# Mutating a minibinder against a HigA2-like helix-turn-helix protein

The binder covers a mixed surface on its target, a bacterial HigA2-like helix-turn-helix domain-containing protein: the N-terminal segment and a largely nonpolar helical face bordered by charged side chains. The structures here are computed rather than measured, so every effect on binding is a prediction.

Target sequence: MTQDDLDLVRGSGNIFRDFGDQNADLEQLRCLLAAEIIKVLDEQALTVREASQRSGFAAADFSRVRQVNLGRFTVDHLMLMLERLDQKVEVSVKVKQQT

Starting binder: MSKKERRERRRKKYKEVIKEYFDVEEEEISSPRKIAELALEYPDIPSATSILLILLAGMNNGEEGEERAEKAVEKLKELIEKRKKQ

The predicted pose of the binder on its target:
């Protein structure tokens, strides 16, 4: 399945918004940051203990992220986890007036 | 039915929808790690990444994660059916 074939692109682009969730953009951002943390652990073959040692965050934090148990994590917490694993998070912001 | 049995049924249901919508085989989603890897194959489609992580959360977490995951399943089933009618 190529990216161009996915019907999800033609929706709102944010599944949390499609579900009517408050703070849909924030929820999506937290998911994307969590996915990047999981990617680092996977690509570098890090156990949660090794990630903890490298980052200074608790091993349980990485275990929770792998389970997508994100209720205790703010955006800045997730960004710091990435930065402590030597990942650079680049941010681009566009703001539009709601109608 | 036990908590373990209910969780296994949810995992099976969610995996079947993932396989059909994303056109992947079981070995590509055999573990939470592989599902997360699949989610990252769509860097320009945040909704694809998000819906895969919603389903993963529903496999692993309690009642709150299940509610969102069930909505995700219904959304994917709807999209699968639209695909068949076109």
């Amino acid at each position: 399945m190529t990216q161009d074939d996915l019907d999800l692109v033609r929706g709102s682009g944010n599944i949390f918004r499609d579900f009517g969730d408050q703070n849909a953009d924030l929820e999506q951002l937290r998911c994307l940051l969590a996915a990047e943390i999981i990617k680092v652990l996977d690509e570098q073959a890090l156990t949660v203990r090794e990630a903890s040692q490298r980052s200074g965050f608790a091993a349980a934090d990485f275990s929770r992220v792998r389970q997508v148990n994100l209720g205790r994590f703010t955006v800045d917490h997730l960004m710091l986890m990435l930065e402590r694993l030597d990942q650079k998070v680049e941010v681009s912001v566009k703001v539009k007036q709601q109608t | 039915m036990s908590k373990k049995e209910r969780r296994e049924r949810r995992r099976k249901k969610y995996k079947e929808v993932i396989k059909e919508y994303f056109d992947v085989e079981e070995e590509e989603i055999s573990s939470p790690r592989k599902i997360a890897e699949l989610a990252l194959e769509y860097p320009d489609i945040p909704s694809a990444t998000s819906i895969l992580l919603i389903l993963l959360a529903g496999m692993n977490n309690g009642e709150e994660g299940e509610e969102r995951a069930e909505k995700a399943v219904e959304k994917l089933k709807e999209l699968i059916e639209k695909r068949k009618k076109q």

At the start, binder helix 3 lies across target I15, F16, C31, L32, A35 and V68. Helix 1 meets the target's N-terminal segment, helix 2 sits near target K39 and D42, and helix 4 reaches target F19, D21 and E27.

## Trial 1: L53→F

This mutation is predicted to impair binding severely. Binder L53, on helix 3, rests against target C31, A35 and V68, whereas the phenylalanine variant has no reliable bound arrangement. The ring is suitably nonpolar but probably too bulky.

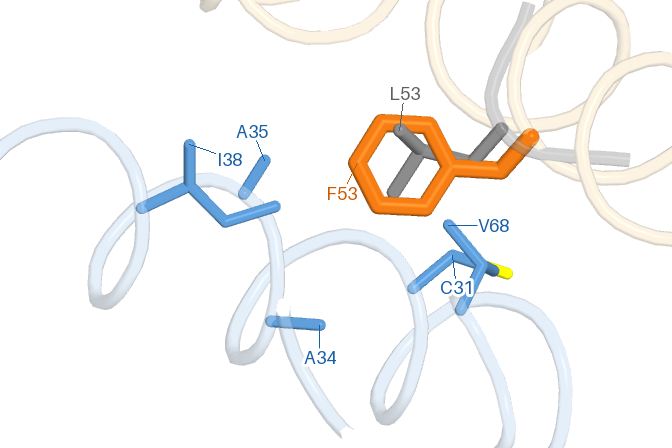
L53→F beside target C31, A35 and V68, with the old side chain gray, the new one orange and target residues blue. Each close-up shows one of several predicted models, with close polar atoms joined by dashes; the description keeps to bonds found in a majority of the models.

## Trial 2: I45→P

The modelled interaction gets weaker. Binder loop residue I45 contacts target Q3, L6 and V9, while proline only grazes target L32. Binder Y21 and F22 also lose target L6, suggesting that proline's constrained backbone unsettles the neighboring packing.

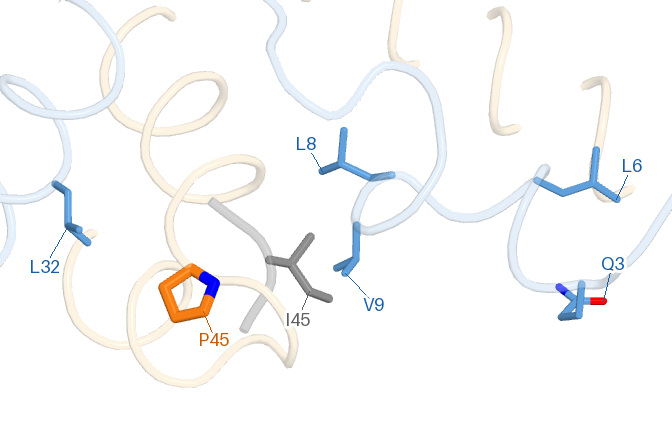
I45→P with target Q3, L6, V9 and L32.

## Trial 3: N60→G

The variant underperforms in silico. Binder N60, at the end of helix 3, lies against target Q67, and glycine keeps no stable contact. Its flexibility may also loosen the helix end.

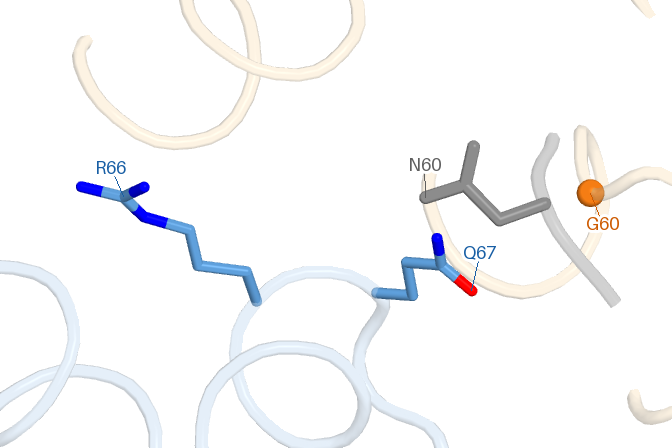
N60→G near target R66 and Q67.

## Trial 4: L53→Q

Predicted binding falls sharply. Leucine's contacts with target C31, A35 and V68 give way to a complex that cannot be modelled with confidence. Glutamine is close to leucine in size, so the likely problem is a polar amide in a nonpolar pocket.

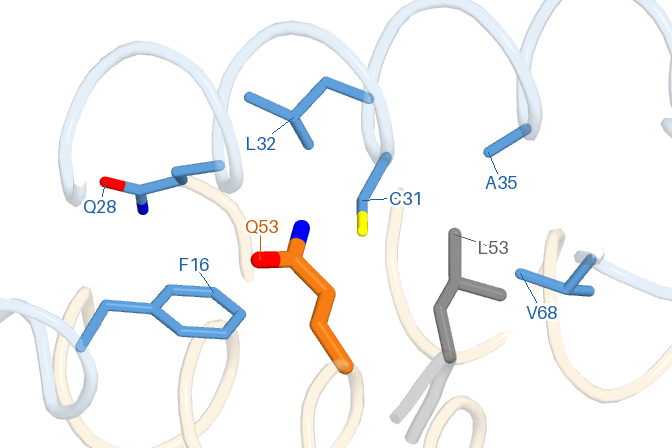
L53→Q among target C31, L32, A35 and V68.

## Trial 5: I45→S

Serine outperforms the starting design in silico, and this variant becomes the running best. The binder loop trades isoleucine's packing against target Q3, L6 and V9 for glancing contact with target L8, V9 and R10. These contacts do not explain the gain, though a small polar residue may let the loop settle in a way proline cannot.

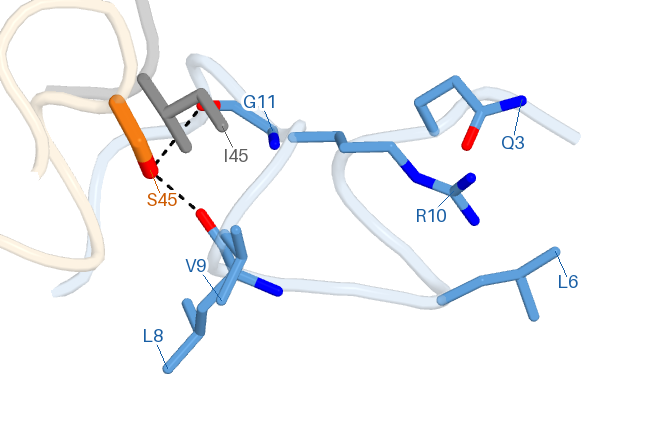
I45→S along target Q3, L6, L8, V9 and R10.

## Trial 6: L56→I

The modelled interaction gets stronger, and the mutation is carried forward. Either side chain reaches from binder helix 3 to target V68, so isoleucine's branching may simply fit better. Elsewhere, binder Y21 gains a hydrogen bond to the backbone of target D4, and binder Y42 picks up target M1 and D5.

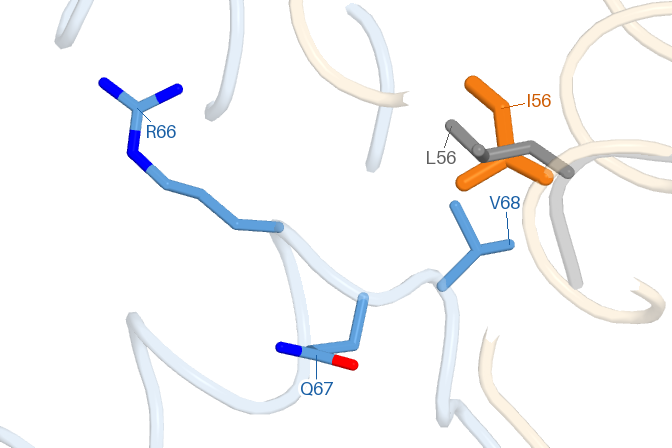
L56→I beside target R66, Q67 and V68.

## Trial 7: K77→R

Predicted binding is essentially unchanged, and the running best stays. Neither basic side chain on binder helix 4 holds a contact with the target. The contacts just gained with target M1, D4 and D5 disappear without evident cost, suggesting that they contribute little.

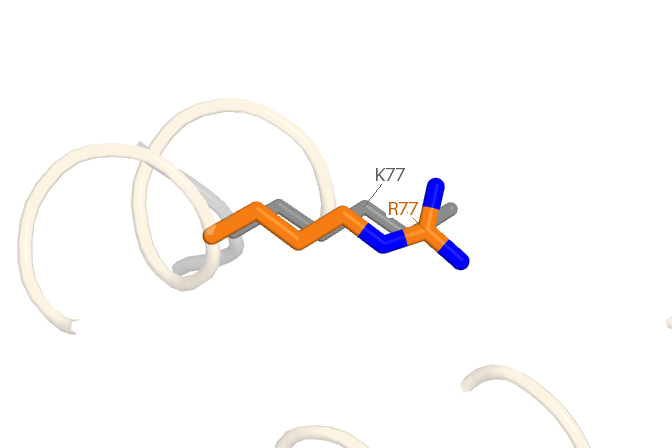
K77→R, with no target residue close enough to draw.

## Trial 8: L53→V

Valine underperforms by a wide margin in silico. It retains leucine's contacts with target C31 and V68 but loses target A35. Together with the phenylalanine and glutamine results, this suggests a pocket that needs leucine's reach and shape as well as its nonpolar character.

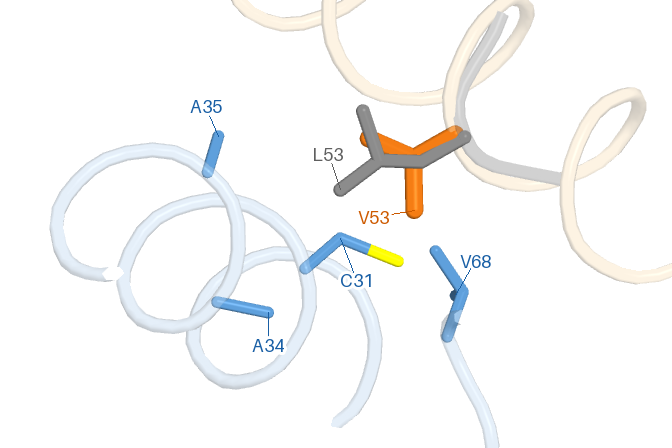
L53→V facing target C31, A35 and V68.

## Trial 9: D23→G + N60→T

The pair performs about as well as the running best in silico and is not kept. Binder loop position 23 has no lasting target contact before or after. Threonine at binder position 60 preserves both the packing and the hydrogen bond to the backbone of target Q67, which may be why it is tolerated where glycine is not.

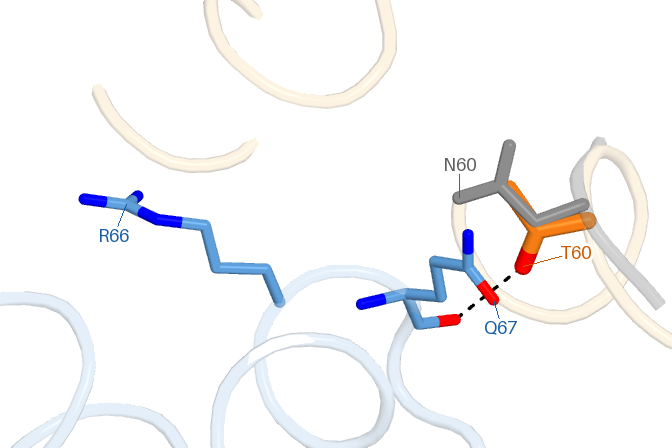
N60→T near target R66 and Q67.

## Trial 10: S50→M + N61→D

The modelled interaction gets much weaker. On binder helix 3, methionine turns serine's light touches into packing against target I15, F16, Q28 and C31. In the following loop, aspartate loses N61's hydrogen bond to the target V68 backbone and its contact with target N69. Crowding by methionine, the lost loop contacts or both could be responsible.

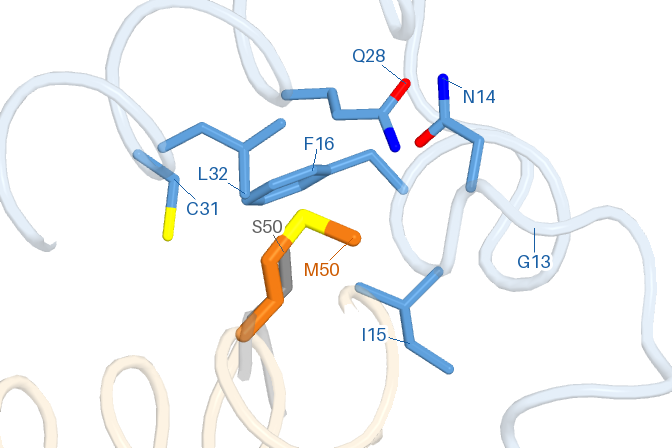
S50→M among target I15, F16, Q28 and C31.

## Trial 11: I54→A

Alanine is predicted to impair binding greatly. Binder I54, on helix 3, presses against target F16, and alanine no longer holds that contact. The shorter side chain probably leaves a gap in the nonpolar center of the interface.

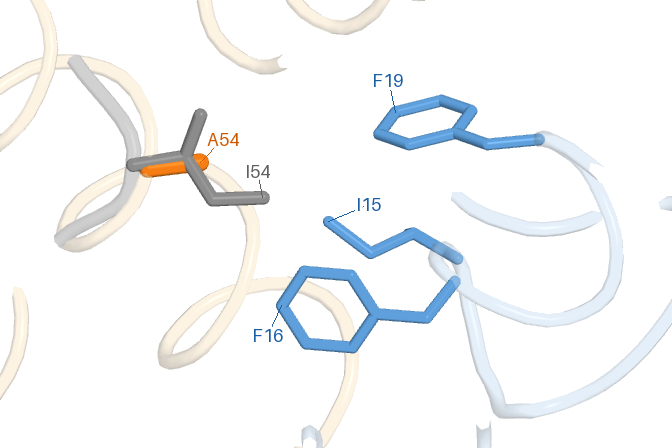
I54→A beside target I15, F16 and F19.

## Trial 12: E37→R + K77→R

Computed binding holds roughly level, so neither mutation is kept. On binder helix 2, R37 replaces a like-charge pairing with target D42 by a salt bridge, while binder position 77 stays out of contact. The better charge match brings no clear benefit, perhaps because water screens charges at the interface edge.

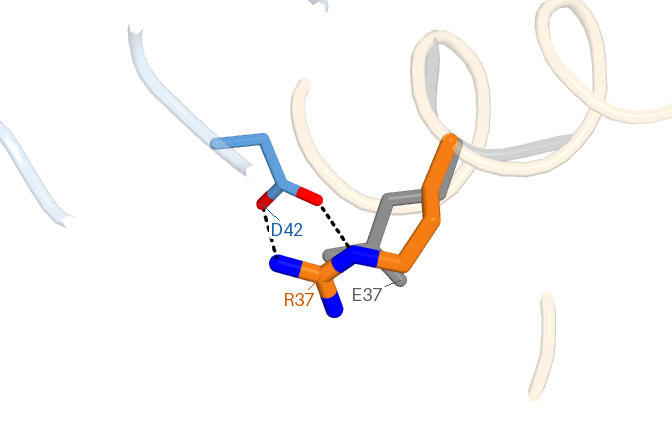
E37→R opposite target D42.

## Trial 13: T49→V + I56→E

Together these helix 3 mutations underperform heavily in silico. Binder position 49 still contacts target L32, and position 56 still contacts target V68. Placing a carboxylate against nonpolar valine is a plausible cost, but neither mutation is tested alone.

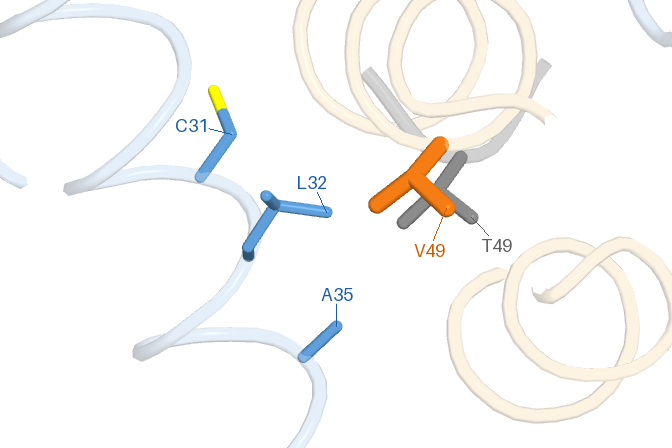
T49→V near target C31, L32 and A35.

## Trial 14: A57→L

With leucine here, the modelled interaction weakens. Both residues touch target V68 from binder helix 3, while hydrogen bonds to the target's N-terminal segment rearrange. The larger side chain finds no new partner and may nudge the binder out of position.

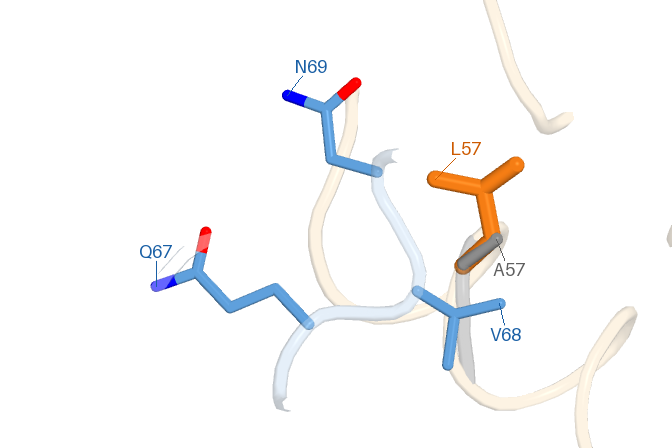
A57→L beside target Q67, V68 and N69.

## Trial 15: N61→A + L79→Y

The pair is predicted to impair binding substantially. Alanine removes the binder loop's hydrogen bond to the target V68 backbone and its contact with target N69. On binder helix 4, tyrosine keeps leucine's contact with target L8 and adds target D7. Both variants lacking N61 fare poorly, which hints that it matters, although each carries a second mutation.

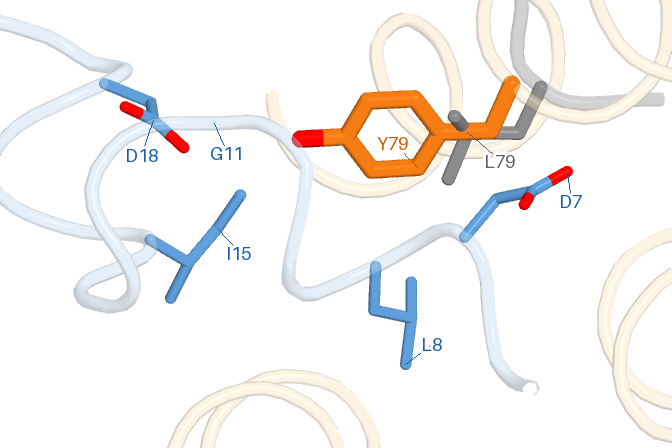
L79→Y near target D7, L8 and I15.

## Trial 16: Y42→H

Histidine underperforms the running best in silico. Binder loop residue Y42 lies against target M1 and D5, whereas histidine makes no persistent contact. Other variants lose those same contacts without penalty, so they do not fully explain the result. Tyrosine's larger ring may also support the loop.

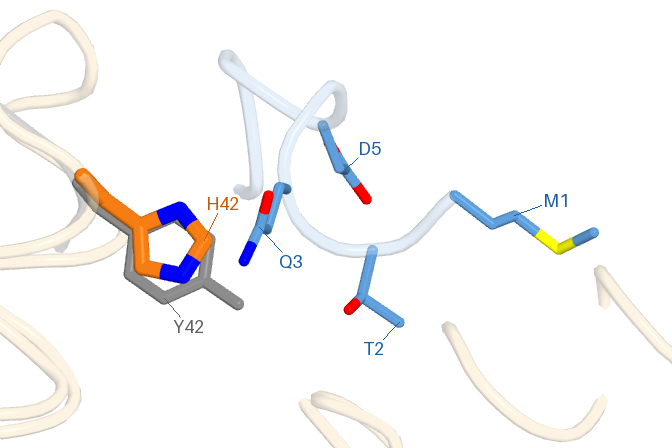
Y42→H with target M1, T2, Q3 and D5.

## Trial 17: E37→R + G62→P

The combination is predicted to improve binding and becomes the running best. Binder R37 again replaces a like-charge pairing with a salt bridge to target D42. Binder position 62, at the start of helix 4, makes no stable target contact as either residue. Since E37→R brings no gain alongside K77→R, proline may help by stiffening the helix start, alone or together with R37, but it is not tested separately.

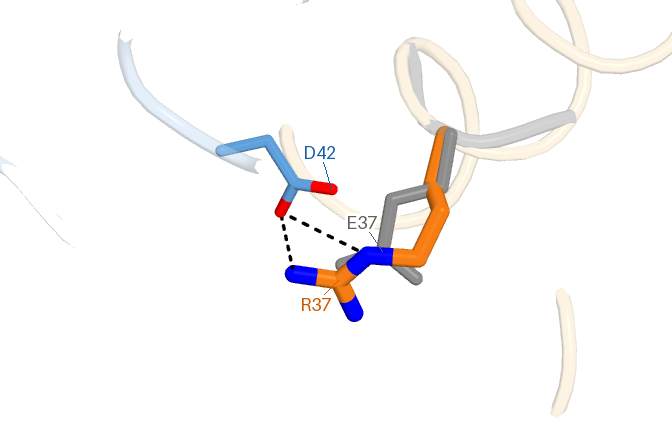
E37→R next to target D42.

## The design with E37→R + I45→S + L56→I + G62→P

The overall best carries these four mutations and far outperforms the starting design in silico, with a confidently modelled interface.

Final binder: MSKKERRERRRKKYKEVIKEYFDVEEEEISSPRKIARLALEYPDSPSATSILLILIAGMNNPEEGEERAEKAVEKLKELIEKRKKQ

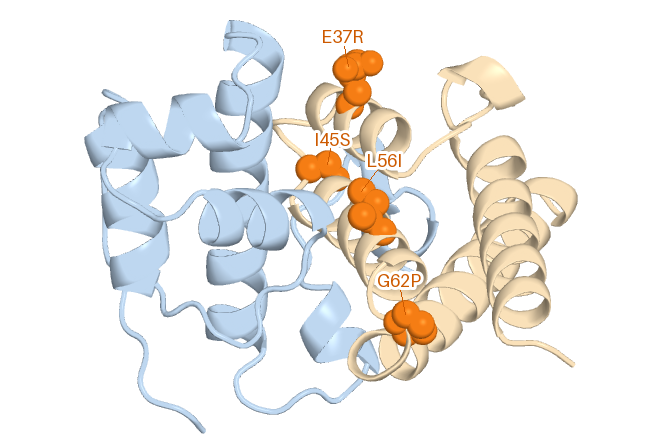
The whole final complex, with the target pale blue, the binder pale orange and side chains that differ from the start as orange spheres.

## What this target wants from a binder

The predictions favor a closely fitted nonpolar face on binder helix 3. That means leucine at 53 against target C31, A35 and V68, isoleucine at 54 against target F16, and isoleucine at 56 with a small alanine at 57 beside target V68. Just beyond this face, they favor polar side chains that hydrogen-bond to target Q67 through N69: asparagine or threonine at binder position 60, and probably asparagine at 61.

Around that center, the models prefer tyrosine at binder position 42, serine at 45, and arginine at 37 combined with proline at 62. In the final model, binder Y21 and S45 hydrogen-bond to the target L8 backbone, binder R68 forms salt bridges with target D21 and E27, and binder K75 pairs with target D18. No trial tests Y21, R68 or K75.

The predictions argue most strongly against an aromatic, shorter or polar replacement for binder L53, and against trimming I54. They also disfavor proline at 45, histidine at 42, leucine at 57 and glycine at 60. S50→M + N61→D, T49→V + I56→E and N61→A + L79→Y carry large predicted penalties as pairs, with each mutation's share unresolved.